Side-chain swaps in a nanobody against HNS binding protein

Target sequence: MALTYKQKVSFEVTLVVTSETEQGFAEQLKNWAKEYVRDPFTLSPLKRHILITSLTYGVEAAIKECSKSGIRQLIKDEFHPRNNGEVNKLSPVQVN

Starting nanobody: QVQLVESVGGLVQPGDSLRLSCAASGPFFGFLSVAWFRQVPGKEREFVSHIFTEDLTDYADSVEGRFTISRDSAKRTVYLQMNTLAPEDTAAYYCAAALGFAFNYDDESSFDSWGQGTLVTVSS

Computed backbone of the complex, before any changes:
Amino acid sequence: MALTYKQKVSFEVTLVVTSETEQGFAEQLKNWAKEYVRDPFTLSPLKRHILITSLTYGVEAAIKECSKSGIRQLIKDEFHPRNNGEVNKLSPVQVN
Amino acid sequence: QVQLVESVGGLVQPGDSLRLSCAASGPFFGFLSVAWFRQVPGKEREFVSHIFTEDLTDYADSVEGRFTISRDSAKRTVYLQMNTLAPEDTAAYYCAAALGFAFNYDDESSFDSWGQGTLVTVSS
Repeated sequence: MALTYKQKVSFEVTLVVTSETEQGFAEQLKNWAKEYVRDPFTLSPLKRHILITSLTYGVEAAIKECSKSGIRQLIKDEFHPRNNGEVNKLSPVQVN
Repeated sequence: QVQLVESVGGLVQPGDSLRLSCAASGPFFGFLSVAWFRQVPGKEREFVSHIFTEDLTDYADSVEGRFTISRDSAKRTVYLQMNTLAPEDTAAYYCAAALGFAFNYDDESSFDSWGQGTLVTVSS
């Protein structure tokens, strides 16, 4: 007989970002804005979302969105069925 | 510490294509920022391209539209596809990595792991 069951996993990650990094990313966001104005098709949907987030909620919020995308990718990579063999399905990864 | 192994470069003619690879060993491939920099002898190293996730990619203006950066999670490898190569693209190419999003990805000081470099020569 095979055993099939679901498990829900939750954890917290503490990320530290310096004021220097925030200032540097603010400059990168200006570059993304220039790219968008020059050619709207060069900016991916995710980069547009991050740019809009920075304009609406500030650079710190945009930084969080970048980190969230990386955490989703990490979980997808490590729990992909091909990589584990025992994992048959992974629900969409929620990062708050 | 992440170790990076770059593919062998090559000698090509103008208009040719070449694909570089950067294999990353170590944990957390999905949370790595990986960038390509290049250096012409006697000049400063310059930013070429960056990837954090498959949806977060960046390019220097000089290569946008010609170069494509991508990643393969199963092979734990980042690729730089270089199309329409010109003599100006002749350089030593280096892959670099940092854990987490490299917010200043066009600054080489943002990366703490570096490949050995690989030479790409486009004949003039």

The site on the target, HNS binding protein, is mostly helical. The nanobody's CDR1 loop starts beside target Gly70, Ile71 and Leu74, CDR2 beside Leu46, Lys47 and Gln73, and CDR3 beside Phe25, Gln28 and Cys66. Residues are numbered sequentially along each chain, not by an antibody scheme. All structures and binding effects here are computed, and none is measured.

1. Binder Phe103, in CDR3, rests against target Thr21, Phe25, Ile63 and Cys66. Is the F103G mutant predicted to bind worse than the starting design? No, better, and it becomes the running best. Glycine only grazes the target, but binder Phe31 now reaches target Leu15, and binder Thr53 and Glu54 gain hydrogen bonds to target Ser69 and Gln73. Removing the ring may let the other loops settle more closely.

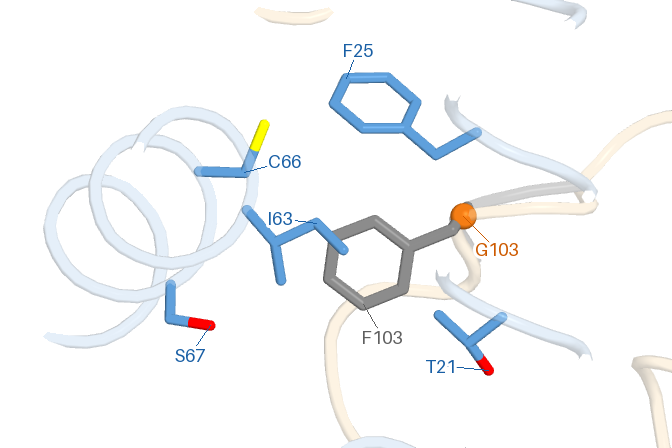
F103G near target Thr21, Phe25, Ile63 and Cys66, with the old side chain gray, the new one orange and target residues blue. These views use one predicted model apiece and draw its polar contacts as dashes; the discussion ignores those that don't recur across predictions.

2. Binder Gly30 hydrogen-bonds through its backbone to target Asp77, while binder Asp58 hydrogen-bonds to target Trp32 and forms a salt bridge with Lys47. Do G30V and D58I make predicted binding less effective? Yes, far less. The mutant has no reliable placement on the target. Crowding at 30 or the lost charge at 58 could be responsible.

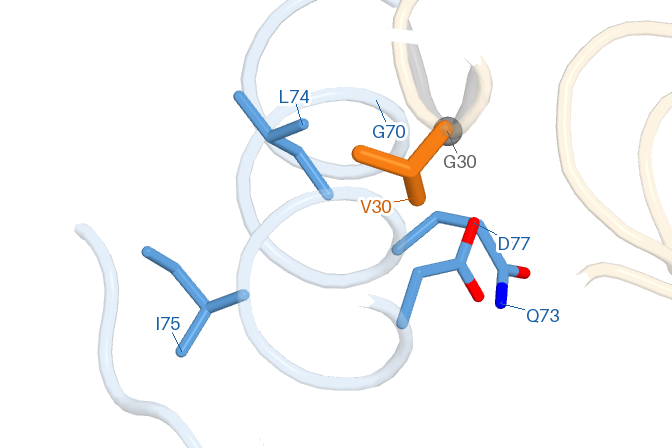
G30V, overlaid on the earlier design's pose, near target Gln73, Leu74 and Asp77.

3. Binder Phe29 brushes target Asp77, binder Asp58 holds target Trp32 and Lys47, and binder Tyr105 hydrogen-bonds to target Gln28 and Trp32. What is expected of F29Y, D58T and Y105L together? Binding is likely much impaired. Tyr29 lies against target Asp77, Thr58 trades its old partners for a hydrogen bond to target Gln28, and Leu105 keeps only packing. The lost polar contacts plausibly outweigh the gains.

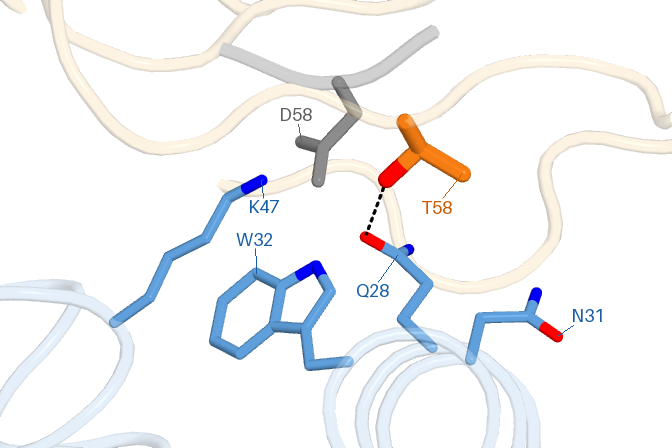
D58T with target Gln28, Asn31, Trp32 and Lys47.

4. Binder Gly30 meets target Asp77 through its backbone. Is G30Y predicted to bind worse than the running best? Yes, far worse. The ring lies against target Leu74, Asp77 and Glu78, but the backbone bond goes, and binder Phe28 and Phe31 lose target Leu74 and Leu15, respectively. A side chain here probably displaces CDR1.

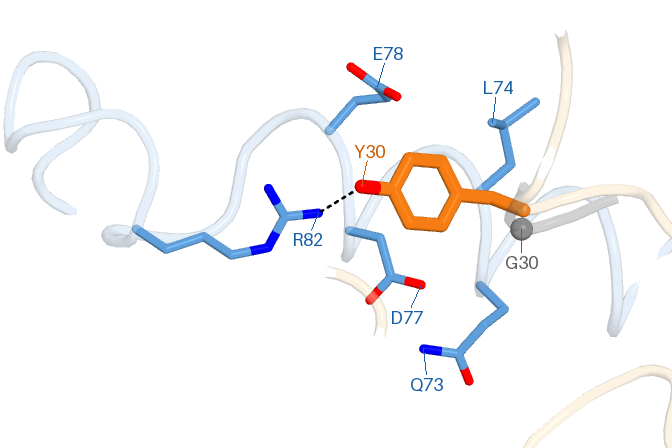
G30Y with target Gln73, Leu74, Asp77 and Glu78.

5. Binder Asp58 holds target Trp32 and Lys47, binder Gly103 skims target Thr21 and Phe25, and binder Asp106 hydrogen-bonds to target Gln28. Do D58E, G103F and D106E weaken modelled binding? Yes, they do. Glu58 keeps its partners, Glu106 loses its bond, and Phe103 regains its old packing. Contacts that binder Phe31 and Glu54 gained in the first mutant disappear, which suggests that the returning ring contributes.

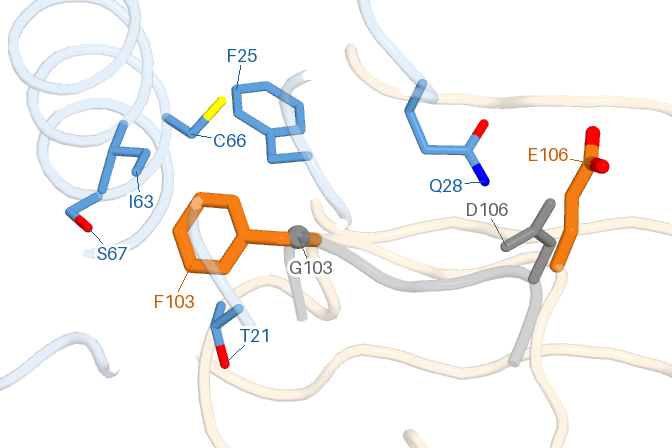
G103F and D106E with target Thr21, Phe25, Gln28, Ile63 and Cys66.

6. Binder Asp55 touches target Leu46, binder Phe101 sits against target Phe25 and Cys66, and binder Gly103 makes only glancing contact. What is the expected outcome of D55T, F101N and G103L? Binding is likely far weaker. Thr55 makes a backbone hydrogen bond to target Ser44, and Leu103 meets target Thr21, Phe25 and Ile63, but Asn101 scarcely reaches target Cys66. A polar amide at 101 probably suits this greasy patch poorly, and bulk at 103 may add to the cost.

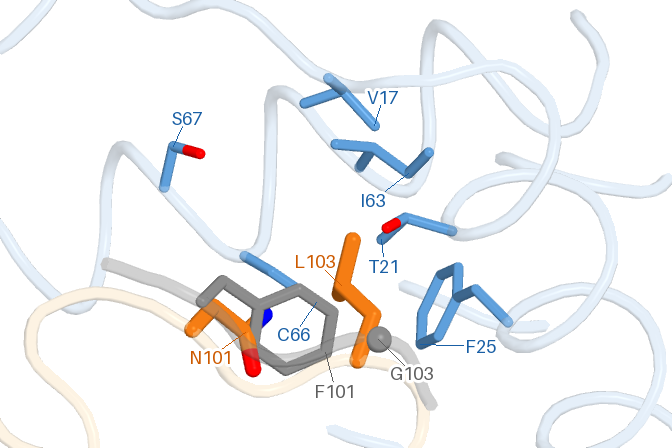
G103L and F101N with target Thr21, Phe25, Ile63 and Cys66.

7. Binder Phe31 contacts target Leu15, Gly70 and Ile71, and binder Asn104 lies against target Gly24. Is the mutant with F31Y and N104K predicted to bind worse? No, better, and both swaps join the running best. Tyr31 keeps target Gly70 and Ile71, while Lys104 extends along target Gly24, Glu27 and Gln28, forming a salt bridge with Glu27. That charge pairing may help, though neither swap is tested alone.

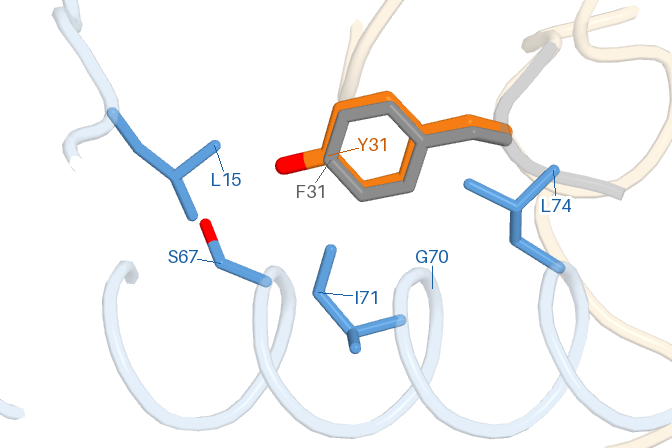
F31Y with target Leu15, Ser67, Gly70 and Ile71.

8. Binder Asp55 now just brushes target Ser44 and Leu46, binder Leu56 contacts target Leu46, Ile50 and Cys66, and binder Phe101 covers target Phe25 and Cys66. Do D55E, L56I and F101I make predicted binding less effective? No, more effective, and all are carried forward. Glu55 hydrogen-bonds to target Ser44 through its backbone, and its longer side chain reaches target Ser69 and forms a salt bridge with Arg72. Ile56 meets target Trp32, Leu46 and Lys47, while Ile101 fits against target Phe25, Ile63, Cys66 and Ser67. Binder Tyr31 also gains a hydrogen bond to target Ser67. Extra reach and a closer nonpolar fit may together outweigh the bonds that binder Tyr105 loses to target Gln28 and Trp32.

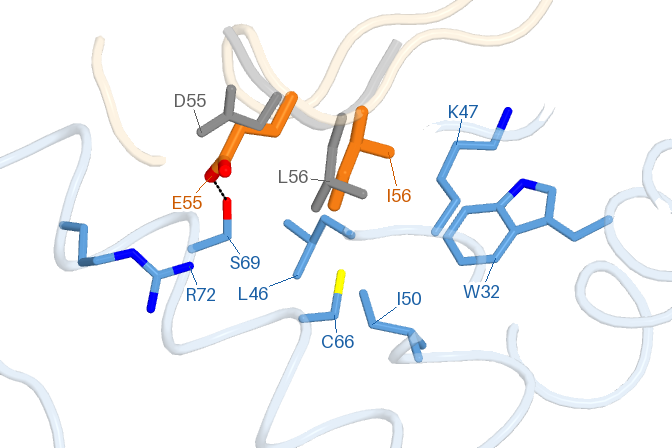
L56I and D55E with target Trp32, Leu46, Lys47, Ser69 and Arg72.

9. Binder Glu54 has a backbone hydrogen bond to target Gln73 and a salt bridge with Lys76, and binder Lys104 lies along target Gly24 and Glu27. What is expected of E54D with K104N? Binding is likely much impaired, and no dependable bound arrangement emerges. Both side chains get shorter and may fall short of their partners. Earlier designs did settle with Asn104, which casts some suspicion on Asp54.

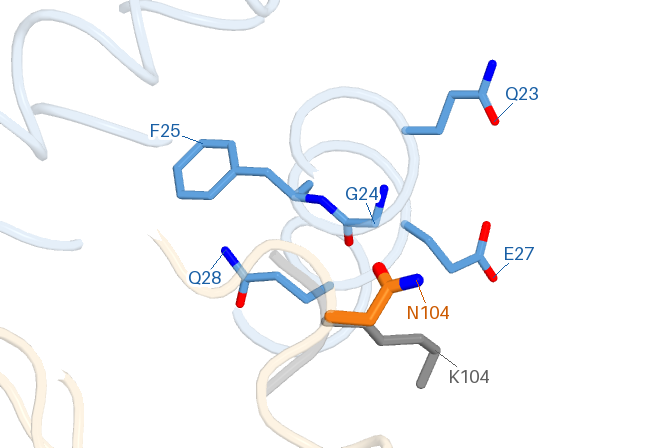
K104N, overlaid on the earlier design's pose, near target Gly24, Glu27 and Gln28.

10. Binder Glu55 engages target Ser69 and Arg72, binder Asp58 holds target Trp32 and Lys47, and binder Tyr105 contacts target Gln28 and hydrogen-bonds to Asn31. Is the mutant with E55H, D58E and Y105R predicted to bind worse? Yes, far worse. Glu58 preserves its contacts, but His55 loses target Ser69 and Arg72, and Arg105 hardly meets the target. The missing acid at 55 and ring at 105 are the likelier causes.

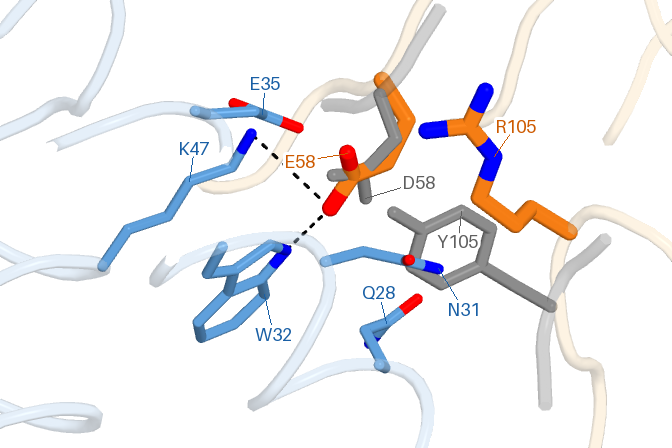
D58E and Y105R with target Gln28, Asn31, Trp32, Glu35 and Lys47.

11. Binder Ile56 meets target Trp32, Leu46 and Lys47, binder Ile101 fills the patch around target Phe25 and Cys66, and binder Gly103 skims target Thr21. Do I56V, I101L and G103P weaken modelled binding? Yes, greatly. Val56 exchanges target Lys47 for Cys66, Leu101 sits only loosely, and Pro103 touches target Glu20. Binder Tyr31 and Thr53 lose their hydrogen bonds. Side-chain shape may matter as well as greasiness, and proline may also distort CDR3.

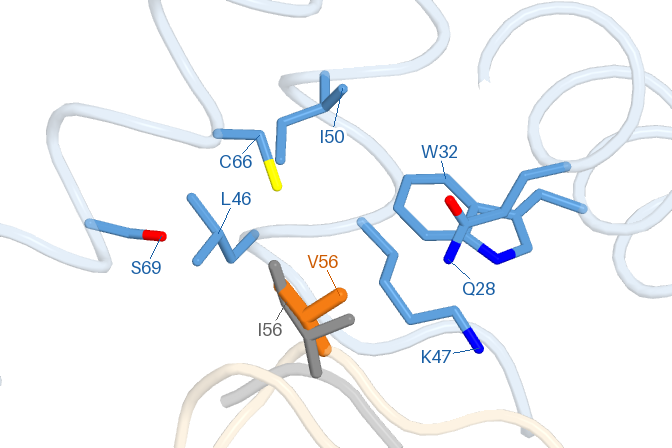
I56V with target Trp32, Leu46, Lys47 and Cys66.

12. Binder Phe29 brushes target Asp77, binder Tyr31 bonds to target Ser67 and covers Gly70 and Ile71, and binder Asp58 holds target Trp32 and Lys47. What is the expected outcome of F29L, Y31H and D58T? Binding is likely far weaker. His31 keeps no consistent contact, Leu29 and Thr58 only graze the target, and binder Gly30 loses its bond to target Asp77. The mutant seems to loosen its hold through both CDR1 and CDR2.

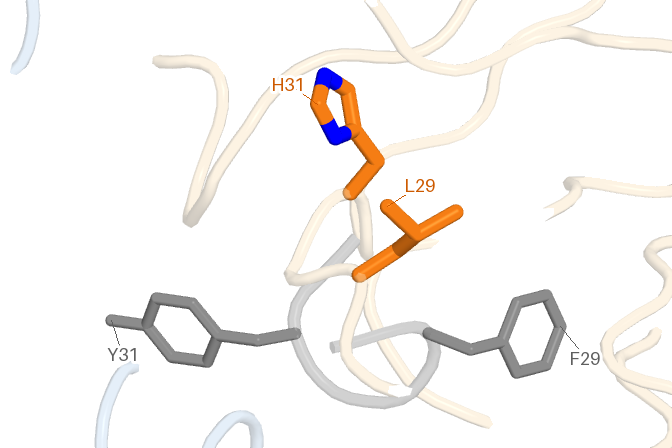
Y31H and F29L, with the earlier binder overlaid on the new pose and no target residue near enough to draw.

13. Binder Phe52 lies against target Cys66 and Gly70. Is F52I predicted to bind worse than the running best? Yes, far worse. Isoleucine scarcely reaches target Cys66, and binder Tyr31 and Thr53 lose their bonds to target Ser67 and Ser69. Glycine leaves a flat spot on the target helix, which a ring probably covers better than a branched chain.

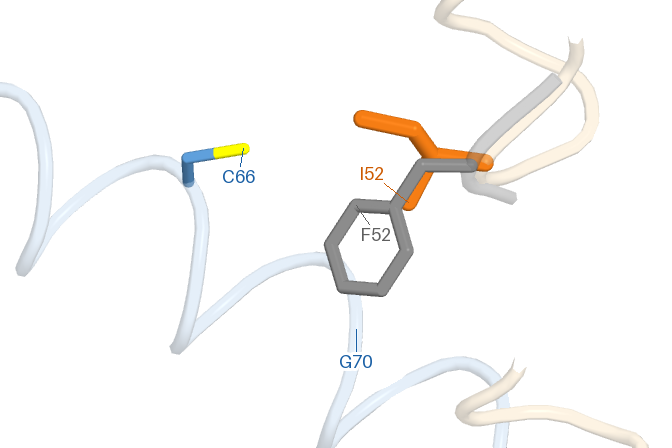
F52I with target Cys66 and Gly70.

14. Binder Thr53 hydrogen-bonds to target Ser69 and touches Gln73, binder Gly103 skims the surface, and binder Lys104 lies along target Gly24 and Glu27. Do T53A, G103N and K104A make predicted binding less effective? Yes, less effective. Asn103 gains a hydrogen bond to target Thr21, but Ala53 lacks the bonding hydroxyl and Ala104 has no lasting contact. Binder Glu55 also loses target Ser69 and Arg72, so the new bond apparently cannot offset a looser CDR2.

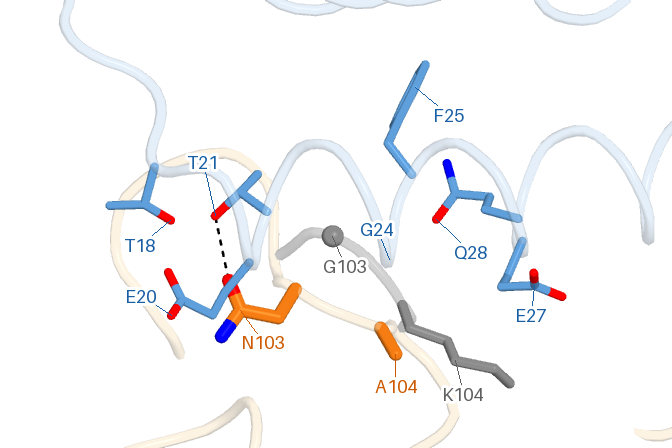
G103N and K104A with target Glu20, Thr21, Gly24 and Glu27.

15. Binder Asp58 holds target Trp32 and Lys47, and binder Lys104 contacts target Gly24 and Glu27. What is expected of D58S with K104R? Binding is likely impaired. Arg104 keeps the same partners, whereas Ser58 gives up both hydrogen bond and salt bridge, and binder Glu55 loses its pairing with target Arg72. This points toward the swap at 58, without isolating it.

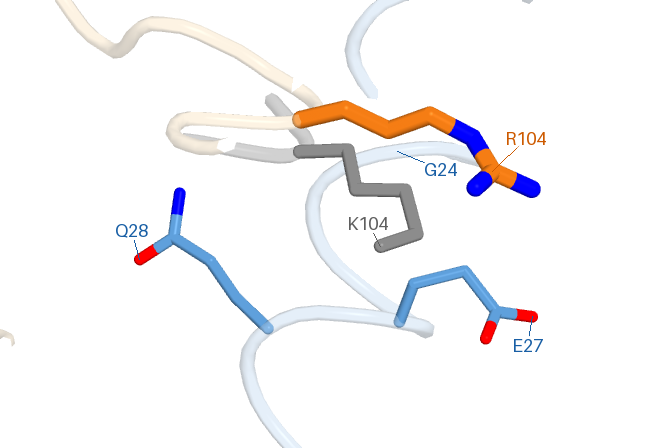
K104R with target Gly24, Glu27 and Gln28.

16. Binder Gly30 still makes its backbone bond to target Asp77. Is G30D predicted to bind worse than the running best? Yes, far worse. Asp30 presses against target Gln73 and Asp77, bringing like charges together, and binder Thr53 and Glu54 lose their hydrogen bonds. Repulsion may contribute, but uncharged tyrosine also fares badly here, so lack of room or a need for glycine's flexibility is the broader inference.

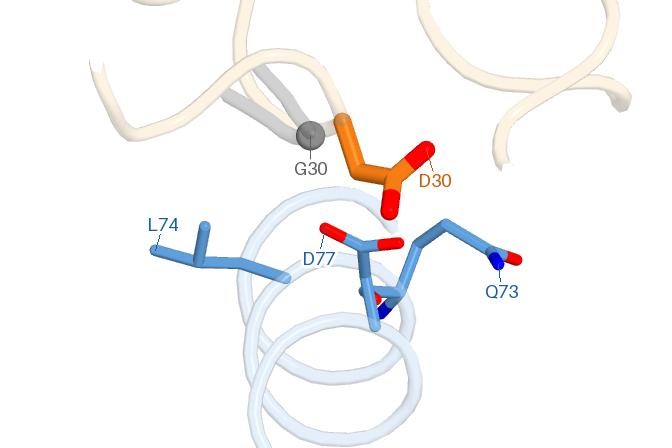
G30D with target Gln73, Leu74 and Asp77.

The best design overall is mutant 8, which carries F31Y, D55E, L56I, F101I, F103G and N104K. It is predicted to bind far better than the start, and its interface is modelled with confidence.

Final nanobody: QVQLVESVGGLVQPGDSLRLSCAASGPFFGYLSVAWFRQVPGKEREFVSHIFTEEITDYADSVEGRFTISRDSAKRTVYLQMNTLAPEDTAAYYCAAALGIAGKYDDESSFDSWGQGTLVTVSS

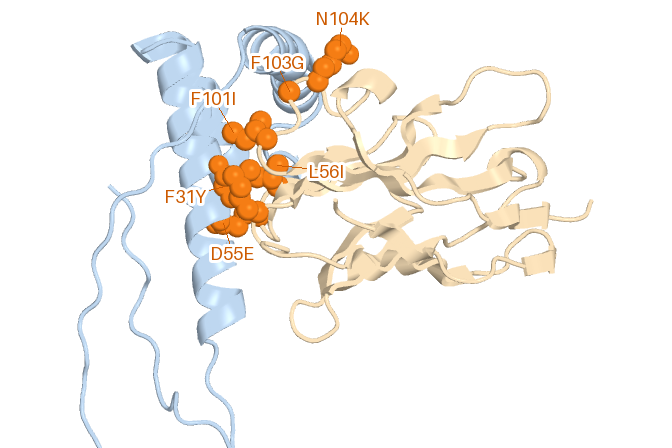
The whole final complex, with the target pale blue, the binder pale orange and side chains that differ from the start as orange spheres.

What does this target want from a binder? The clearest predictions, from single swaps, favor glycine at binder position 30 beside target Asp77, an aromatic ring at 52 over target Cys66 and Gly70, and glycine rather than phenylalanine at 103.

The other preferences rest on combined swaps and are less certain. In CDR2, the predictions favor a hydroxyl at 53 for target Ser69, and acids facing the target's basic residues: binder Glu54 with Lys76, Glu55 with Arg72 and Asp58 with Lys47. They favor isoleucine at 56 against target Trp32 and Leu46, and at 101 against target Phe25, Ile63 and Cys66. Tyrosine suits 31, beside target Ser67 and Gly70, and 105, beside target Gln28 and Asn31. Lysine suits 104, near target Glu27, although its salt bridge does not persist in the final model.

The predictions weigh against adding side chains at 30 or 103, putting a polar residue at 101, and removing the CDR2 acids. Above all, they disfavor swaps that gain local contact while pulling neighboring loops off their partners.